Designing a minibinder against a MarR family regulator

How can a small helical protein cover greasy side chains while satisfying the polar and charged groups among them? That is the problem posed by this target, a MarR family DNA-binding transcriptional regulator from Oxalobacteraceae. All structures and binding outcomes here are computer predictions, not measurements.

Target sequence: MRREQPSAAGLDTLMEQAHAVILDGLNQELQVLDITAAQYVIIVNLANARPESIAALCKLLAYDPGAMSRMVRRLERKGLVTRLRSPANSRAFTLELTAAGWSIYPKLIACITRVLEQVLVDFTQDETRKLKELLHKLLSKI

Starting binder sequence: MSDMTDAERREALRELARRYLRILDRNDDNAEAFVGVLFALAALSDGGRSWREMFEADDEAEA

The two are predicted to dock like this:
Amino acid sequence: MRREQPSAAGLDTLMEQAHAVILDGLNQELQVLDITAAQYVIIVNLANARPESIAALCKLLAYDPGAMSRMVRRLERKGLVTRLRSPANSRAFTLELTAAGWSIYPKLIACITRVLEQVLVDFTQDETRKLKELLHKLLSKI
Amino acid sequence: MSDMTDAERREALRELARRYLRILDRNDDNAEAFVGVLFALAALSDGGRSWREMFEADDEAEA
Repeated sequence: MRREQPSAAGLDTLMEQAHAVILDGLNQELQVLDITAAQYVIIVNLANARPESIAALCKLLAYDPGAMSRMVRRLERKGLVTRLRSPANSRAFTLELTAAGWSIYPKLIACITRVLEQVLVDFTQDETRKLKELLHKLLSKI
Repeated sequence: MSDMTDAERREALRELARRYLRILDRNDDNAEAFVGVLFALAALSDGGRSWREMFEADDEAEA
């Protein structure tokens, strides 16, 4: 039977708590950019994975299409994302970052870098390396 | 377009975690990818709740 306290009981609880801490730090960093954490996730994945449609973005980010459509429209209204017509198919379009979206992208990367540095401030290099190794081992089963 | 089933969401989250992990294998210092692994792992452990809540917070701000 479990003998641990609820806040430290299982790995699932610790993972939830780690997620909450990092998300809190990210939200604090993003306030000056007027970007939410969800918008951060969309922008960085558009930059890195280049999904061509809202459906592809939903699959990439494991999120429902209706809500994703609203979020994409909000990013369009902010001038950070746009839909471009495909040169090969005039009835299709792709999702792309605008010039403003590309301009904000390195600032978003700086935000997440500072958050991670703060979270790991008391870690040695060996401890960080070991954590990465253990994450690899954990994810090898999925 | 209909919402994802729980099984579909779980598979998409696994693929997201694998994608971030491949980025880390190529660039050990990629903070976005490291955090991405942690976020996807948390989402896998709670059936996607933490991931959905992050996106829903954005929706509530617009309502």

Each trial alters the three-helix binder and is compared with the best design so far. Swaps carry forward only where stated.

Trial 1. M54H replaces a helix 3 methionine lying against target Leu23, Ala37 and Val41. The modelled interface deteriorates sharply. Histidine keeps Leu23 and Ala37 but loses Val41, suggesting that a polar ring suits this greasy patch less than a flexible, nonpolar chain.

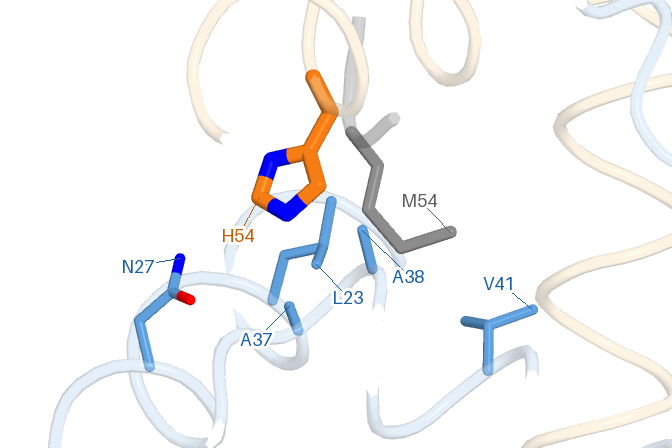
M54H near target Leu23, Ala37 and Val41, with the old side chain gray, the new one orange and target residues blue. Throughout, dashed lines are the polar contacts of just the one model drawn; only those that persist from model to model count as bonds in the text.

Trial 2. R19L changes a helix 1 arginine resting on target Leu60. This is predicted to weaken binding. Leucine only grazes target Asn45, Ala49 and Leu60, perhaps lacking the reach and polar tip for this mixed surface.

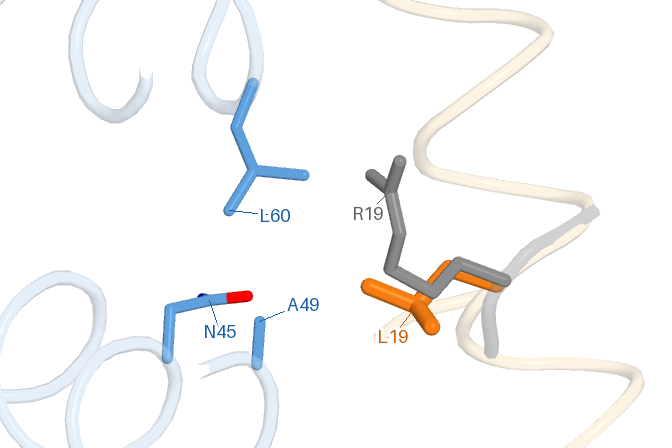
R19L beside target Asn45, Ala49 and Leu60.

Trial 3. L16Q+F34Y alters Leu16 in helix 1, which brushes target Leu60 and Leu61, and Phe34 in helix 2, nestled among target Leu116, Leu120, Leu131, Lys132 and Leu135. The pair comes out behind in the prediction. Gln16 hydrogen-bonds to the Leu60 backbone, while Tyr34 retains only Leu116. A hydroxyl may be unwelcome among leucines, though neither swap is tested alone.

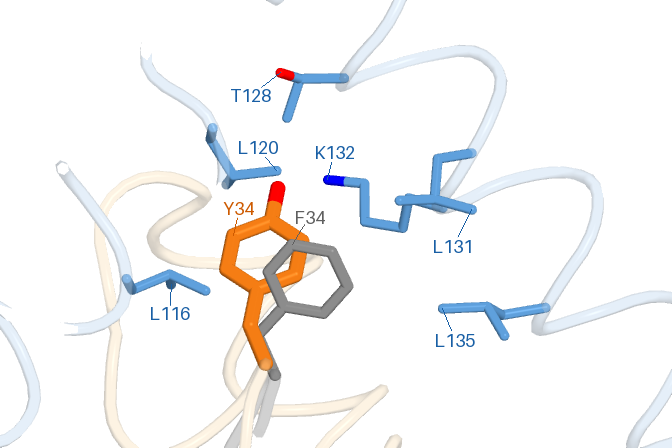
F34Y among target Leu116, Leu120, Leu131 and Leu135.

Trial 4. I23R replaces a helix 1 isoleucine with no lasting target contact. The modelled interface improves, and the swap is kept. Arginine reaches target Asn48, which loses its hydrogen bond to binder Glu32. A long, polar side chain probably suits this amide neighbour.

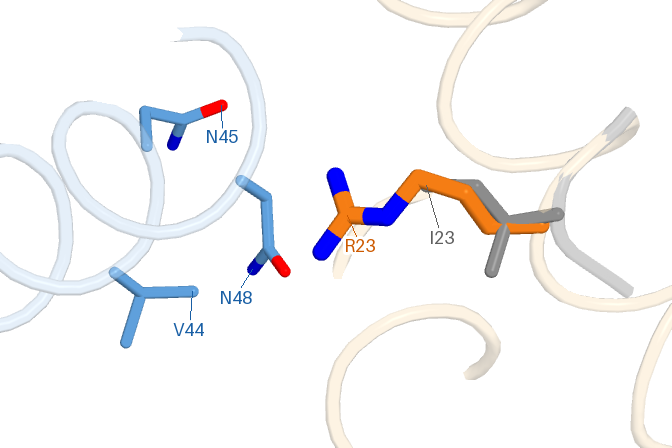
I23R near target Val44, Asn45 and Asn48.

Trial 5. A12Q+A31L enlarges Ala12 in helix 1, touching target Ala62, and Ala31 in helix 2, touching target Ile112, Thr113 and Leu116. The result is expected to be a much weaker binder. Gln12 still meets Ala62, but Leu31 loses Ile112. Crowding at position 31 is plausible, although either swap could be responsible.

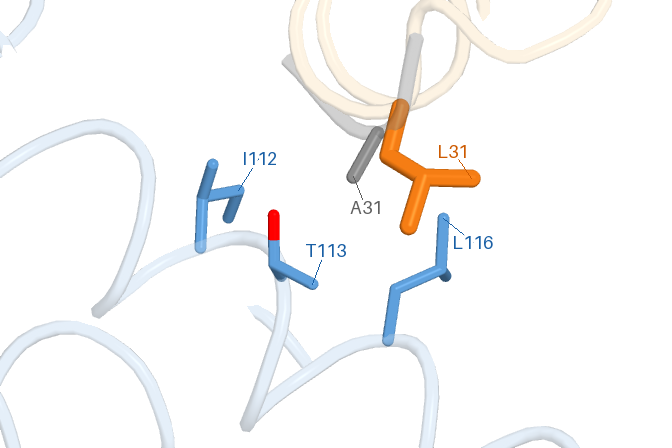
A31L facing target Ile112, Thr113 and Leu116.

Trial 6. A12Y changes only the alanine against target Ala62. It is predicted to be very damaging. Tyrosine lies on target Ala56 and Leu60 instead, and the binder's opening loop loses contacts with target Asp64 and Pro65. The rigid ring may displace this end of the binder.

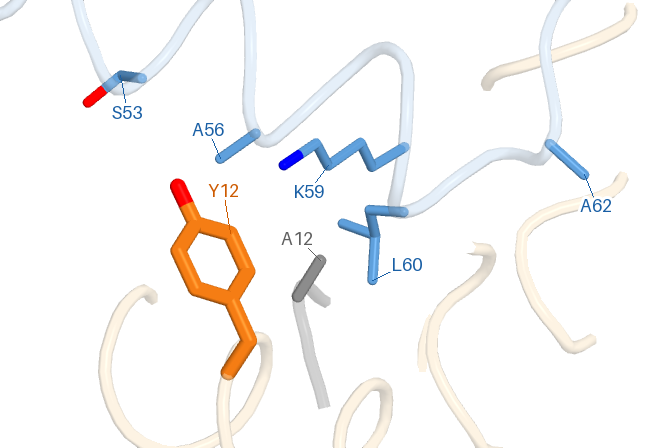
A12Y near target Ala56, Leu60 and Ala62.

Trial 7. D3T+F55W changes Asp3, a loop residue beside the like-charged target Asp64, and Phe55 in helix 3, which contacts target Ala38, Ile42, Tyr63 and Met71. Predicted binding weakens. Thr3 finds no steady partner, while Trp55 adds target Val41, Leu61 and Met68. Broader packing and less repulsion both look helpful, so these contacts do not explain the result.

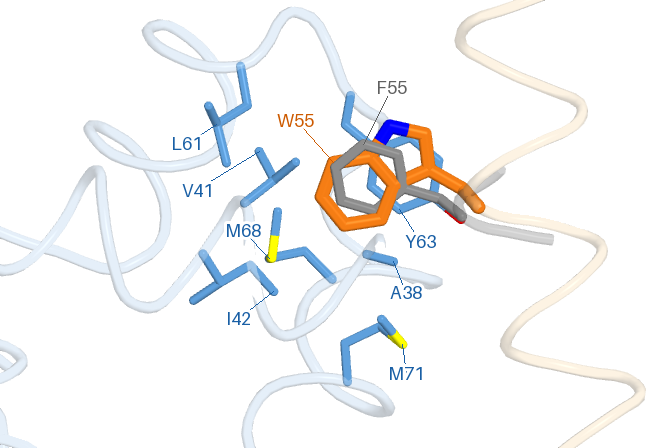
F55W among target Ala38, Ile42, Tyr63, Met68 and Met71.

Trial 8. F34P removes the ring that meets target Leu116, Leu131, Lys132 and Leu135. The design falls far behind in the prediction. Proline touches only Leu116, and binder Asp28 loses its salt bridge and backbone hydrogen bond to target Lys132. Proline probably leaves the pocket empty and may also distort helix 2.

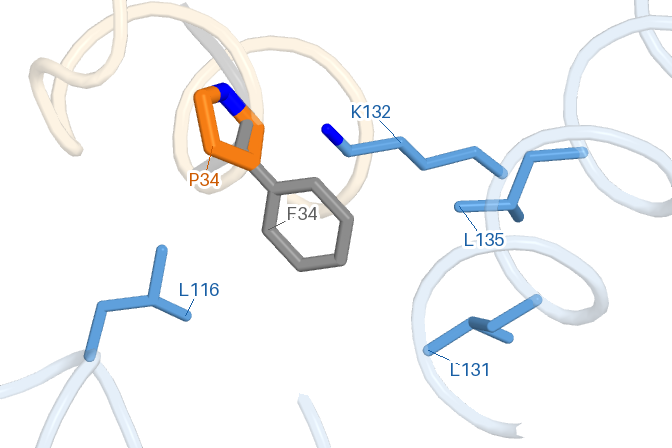
F34P beside target Leu116, Leu131, Lys132 and Leu135.

Trial 9. L21D+D58S changes Leu21 in helix 1, lying on target His136 and Leu139, and Asp58 in helix 3, which hydrogen-bonds to target Thr36 and Gln39 and pairs with Arg74. The combination is predicted to be advantageous, and both swaps carry forward. Asp21 keeps Leu139 and takes over the hydrogen bond to His136 from binder Asp25, while Ser58 holds only Thr36. The new bond may be better placed, but the credit cannot be divided.

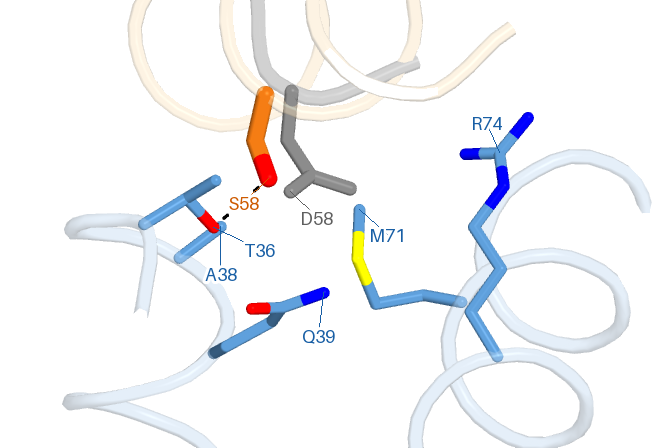
D58S near target Thr36, Gln39 and Arg74.

Trial 10. V35N replaces a helix 2 valine set against target Ile22, Ile112 and Leu116. This is predicted to weaken binding greatly. No reliable bound arrangement emerges. Asparagine is similar in size, so the likely cost is burying an amide among hydrocarbon side chains.

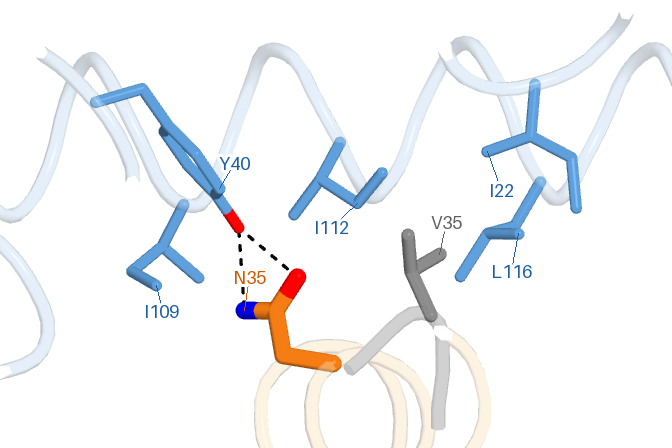
V35N with target Ile22, Ile112 and Leu116.

Trial 11. R14M+Y20L+V35W+M54W spans all three helices. Arg14 touches target Ile142, Tyr20 hydrogen-bonds to target Asn45, and Val35 and Met54 occupy the greasy patches described above. The modelled interface deteriorates severely. The binder cannot be placed with confidence. The tryptophans may overfill their sites, though no single swap can be blamed.

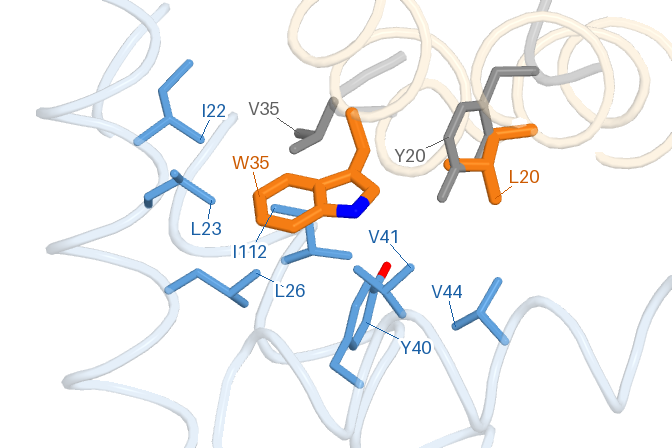
V35W and Y20L with target Ile22, Val41, Val44 and Ile112.

Trial 12. A17G+R19Y+D25R+S50V mainly concerns helix 1. Ala17 and Asp25 skim target Leu139 and His136 respectively, Arg19 hydrogen-bonds to the target Leu60 backbone, and Ser50 in helix 3 touches target His19. The design comes out ahead in the prediction, and all four swaps are kept. Tyr19 hydrogen-bonds to target Asn45 and covers Ala49 and Leu60. Arg25 leans on His136, while Gly17 and Val50 keep the old contacts. Tyrosine may supply the reach and polar tip that leucine lacked, but its effect is not isolated.

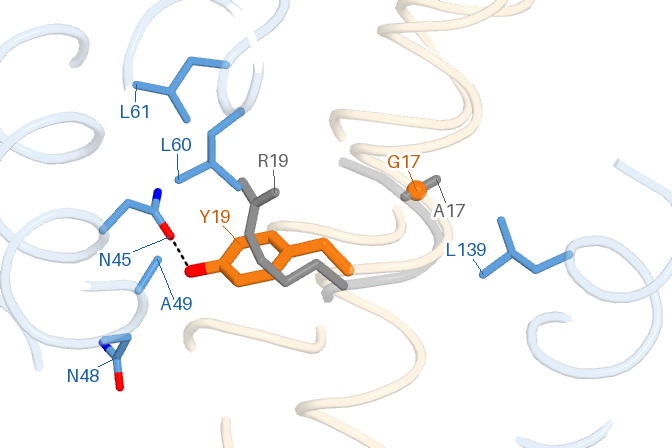
R19Y and A17G near target Asn45, Ala49, Leu60 and Leu139.

Trial 13. F39V+L41F alters helix 2, where Phe39 meets target His19 and Ile22, and Leu41 meets target Leu138 and Leu139. A far weaker binder is expected. No dependable complex is modelled. Shrinking one side chain could leave a gap, and enlarging the other could cause a clash.

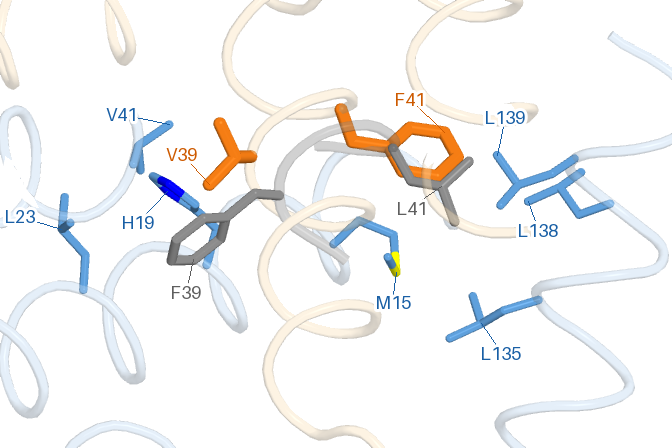
F39V and L41F with target His19, Leu138 and Leu139.

Trial 14. L16I moves the branch point of a side chain touching target Leu61. The swap is predicted to be damaging. Isoleucine contacts both Leu60 and Leu61 of the target, but binder Asp3 and Met4 lose contacts. Branching next to the backbone may shift helix 1 and the preceding loop.

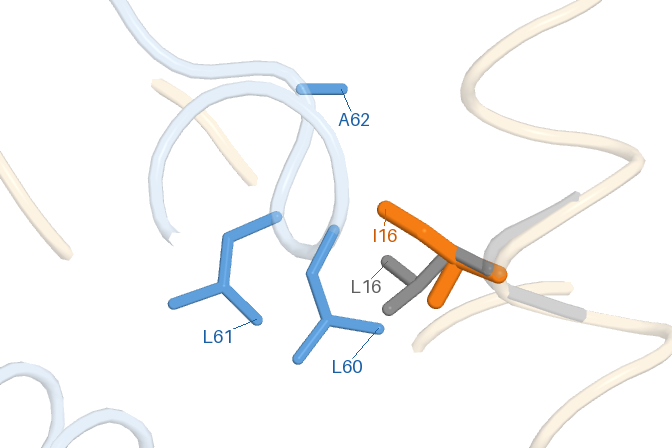
L16I beside target Leu60, Leu61 and Ala62.

Trial 15. A12R+D28P changes the alanine on target Ala62 and the loop aspartate that pairs with target Lys132. The swaps are predicted to be tolerated, with little change, and are not kept. Arg12 retains Ala62 and adds target Lys59, while Pro28 loses the salt bridge but preserves the backbone hydrogen bond. Unless the effects cancel, that bridge is dispensable, and size alone does not explain tyrosine's result at position 12.

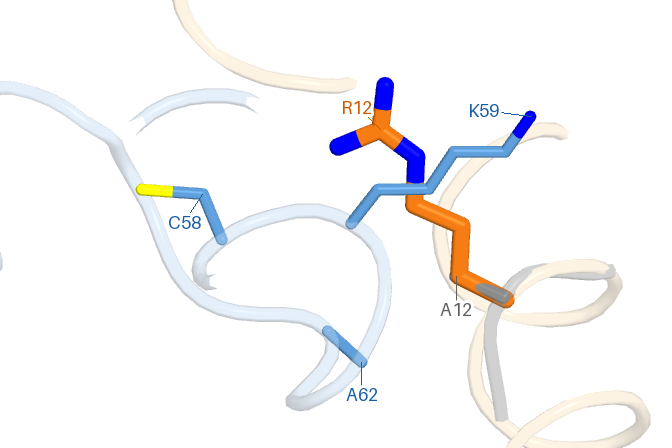
A12R near target Cys58, Lys59 and Ala62.

Trial 16. E32D+F34N shortens Glu32 in helix 2, which lies along target Val44, Ile109 and Ile112, and replaces Phe34 in the target's leucine pocket. Predicted binding weakens drastically, and no trustworthy placement remains. Lost nonpolar packing is a likely cause, consistent with the other swaps at position 34, although Asp32 may contribute.

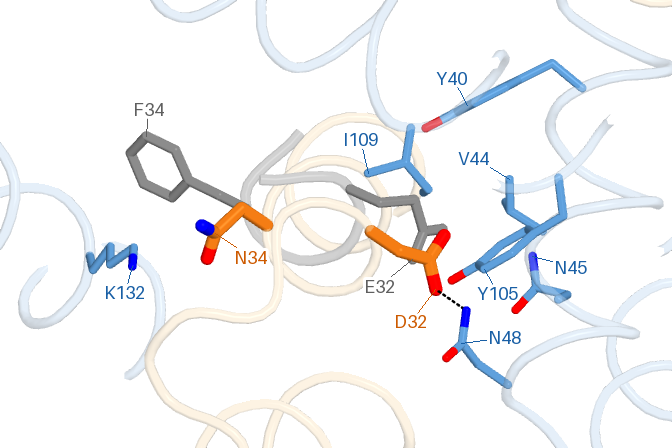
E32D and F34N with target Val44, Ile109 and Lys132.

Trial 17. R49P+S58F changes helix 3, where Arg49 forms a salt bridge with target Glu16 and Ser58 hydrogen-bonds to target Thr36. This pair comes out far behind in the prediction. Pro49 has no stable partner, and Phe58 moves onto target Asn27 and Ala37. Losing either polar link, or straining the helix with proline, could account for it.

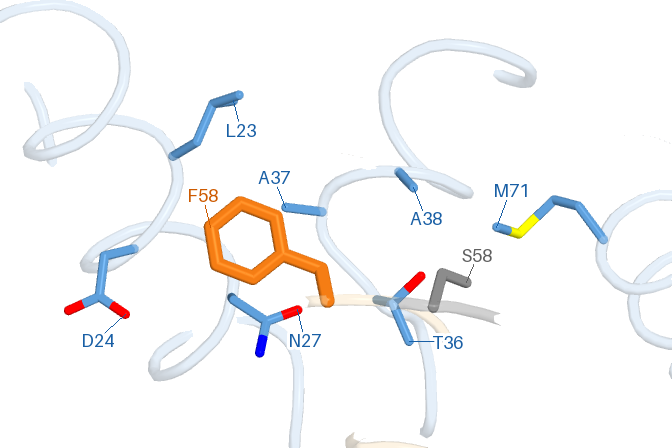
S58F near target Asn27, Thr36 and Ala37.

The best design overall comes from trial 12. It carries A17G+R19Y+L21D+I23R+D25R+S50V+D58S and is expected to be a much stronger binder than the start.

Final binder sequence: MSDMTDAERREALRELGRYYDRRLRRNDDNAEAFVGVLFALAALSDGGRVWREMFEASDEAEA

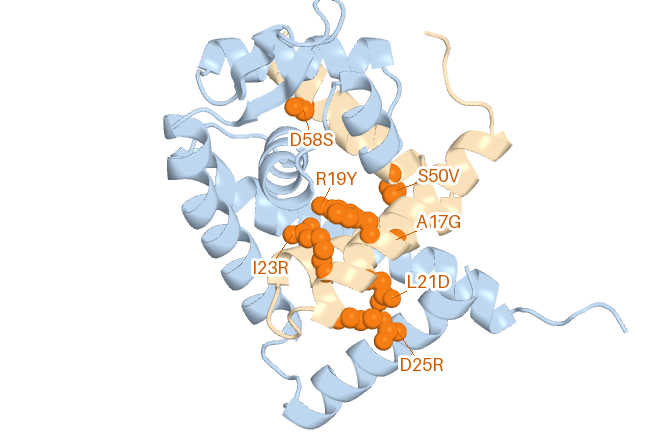
The final complex, with the target pale blue, the binder pale orange and side chains that differ from the start as orange spheres.

The predictions favor a closely fitted nonpolar core on the binder: Phe34 in the target's leucine pocket, compact Val35 against target Ile22 and Ile112, and flexible Met54 reaching target Val41. Combined swaps suggest, less firmly, keeping Ala31, Phe39, Leu41 and Phe55 at their present sizes.

Around that core, they favor polar side chains that reach a partner. The clearest case is binder Arg23 at target Asn48. Binder Tyr19 at target Asn45, Asp21 at target His136 and Ser58 at target Thr36 have support only in combinations. The predictions argue against polar groups in the core, proline at helical contact positions and a bulky ring at position 12, and they give no reason to assume that extra contacts make a better interface.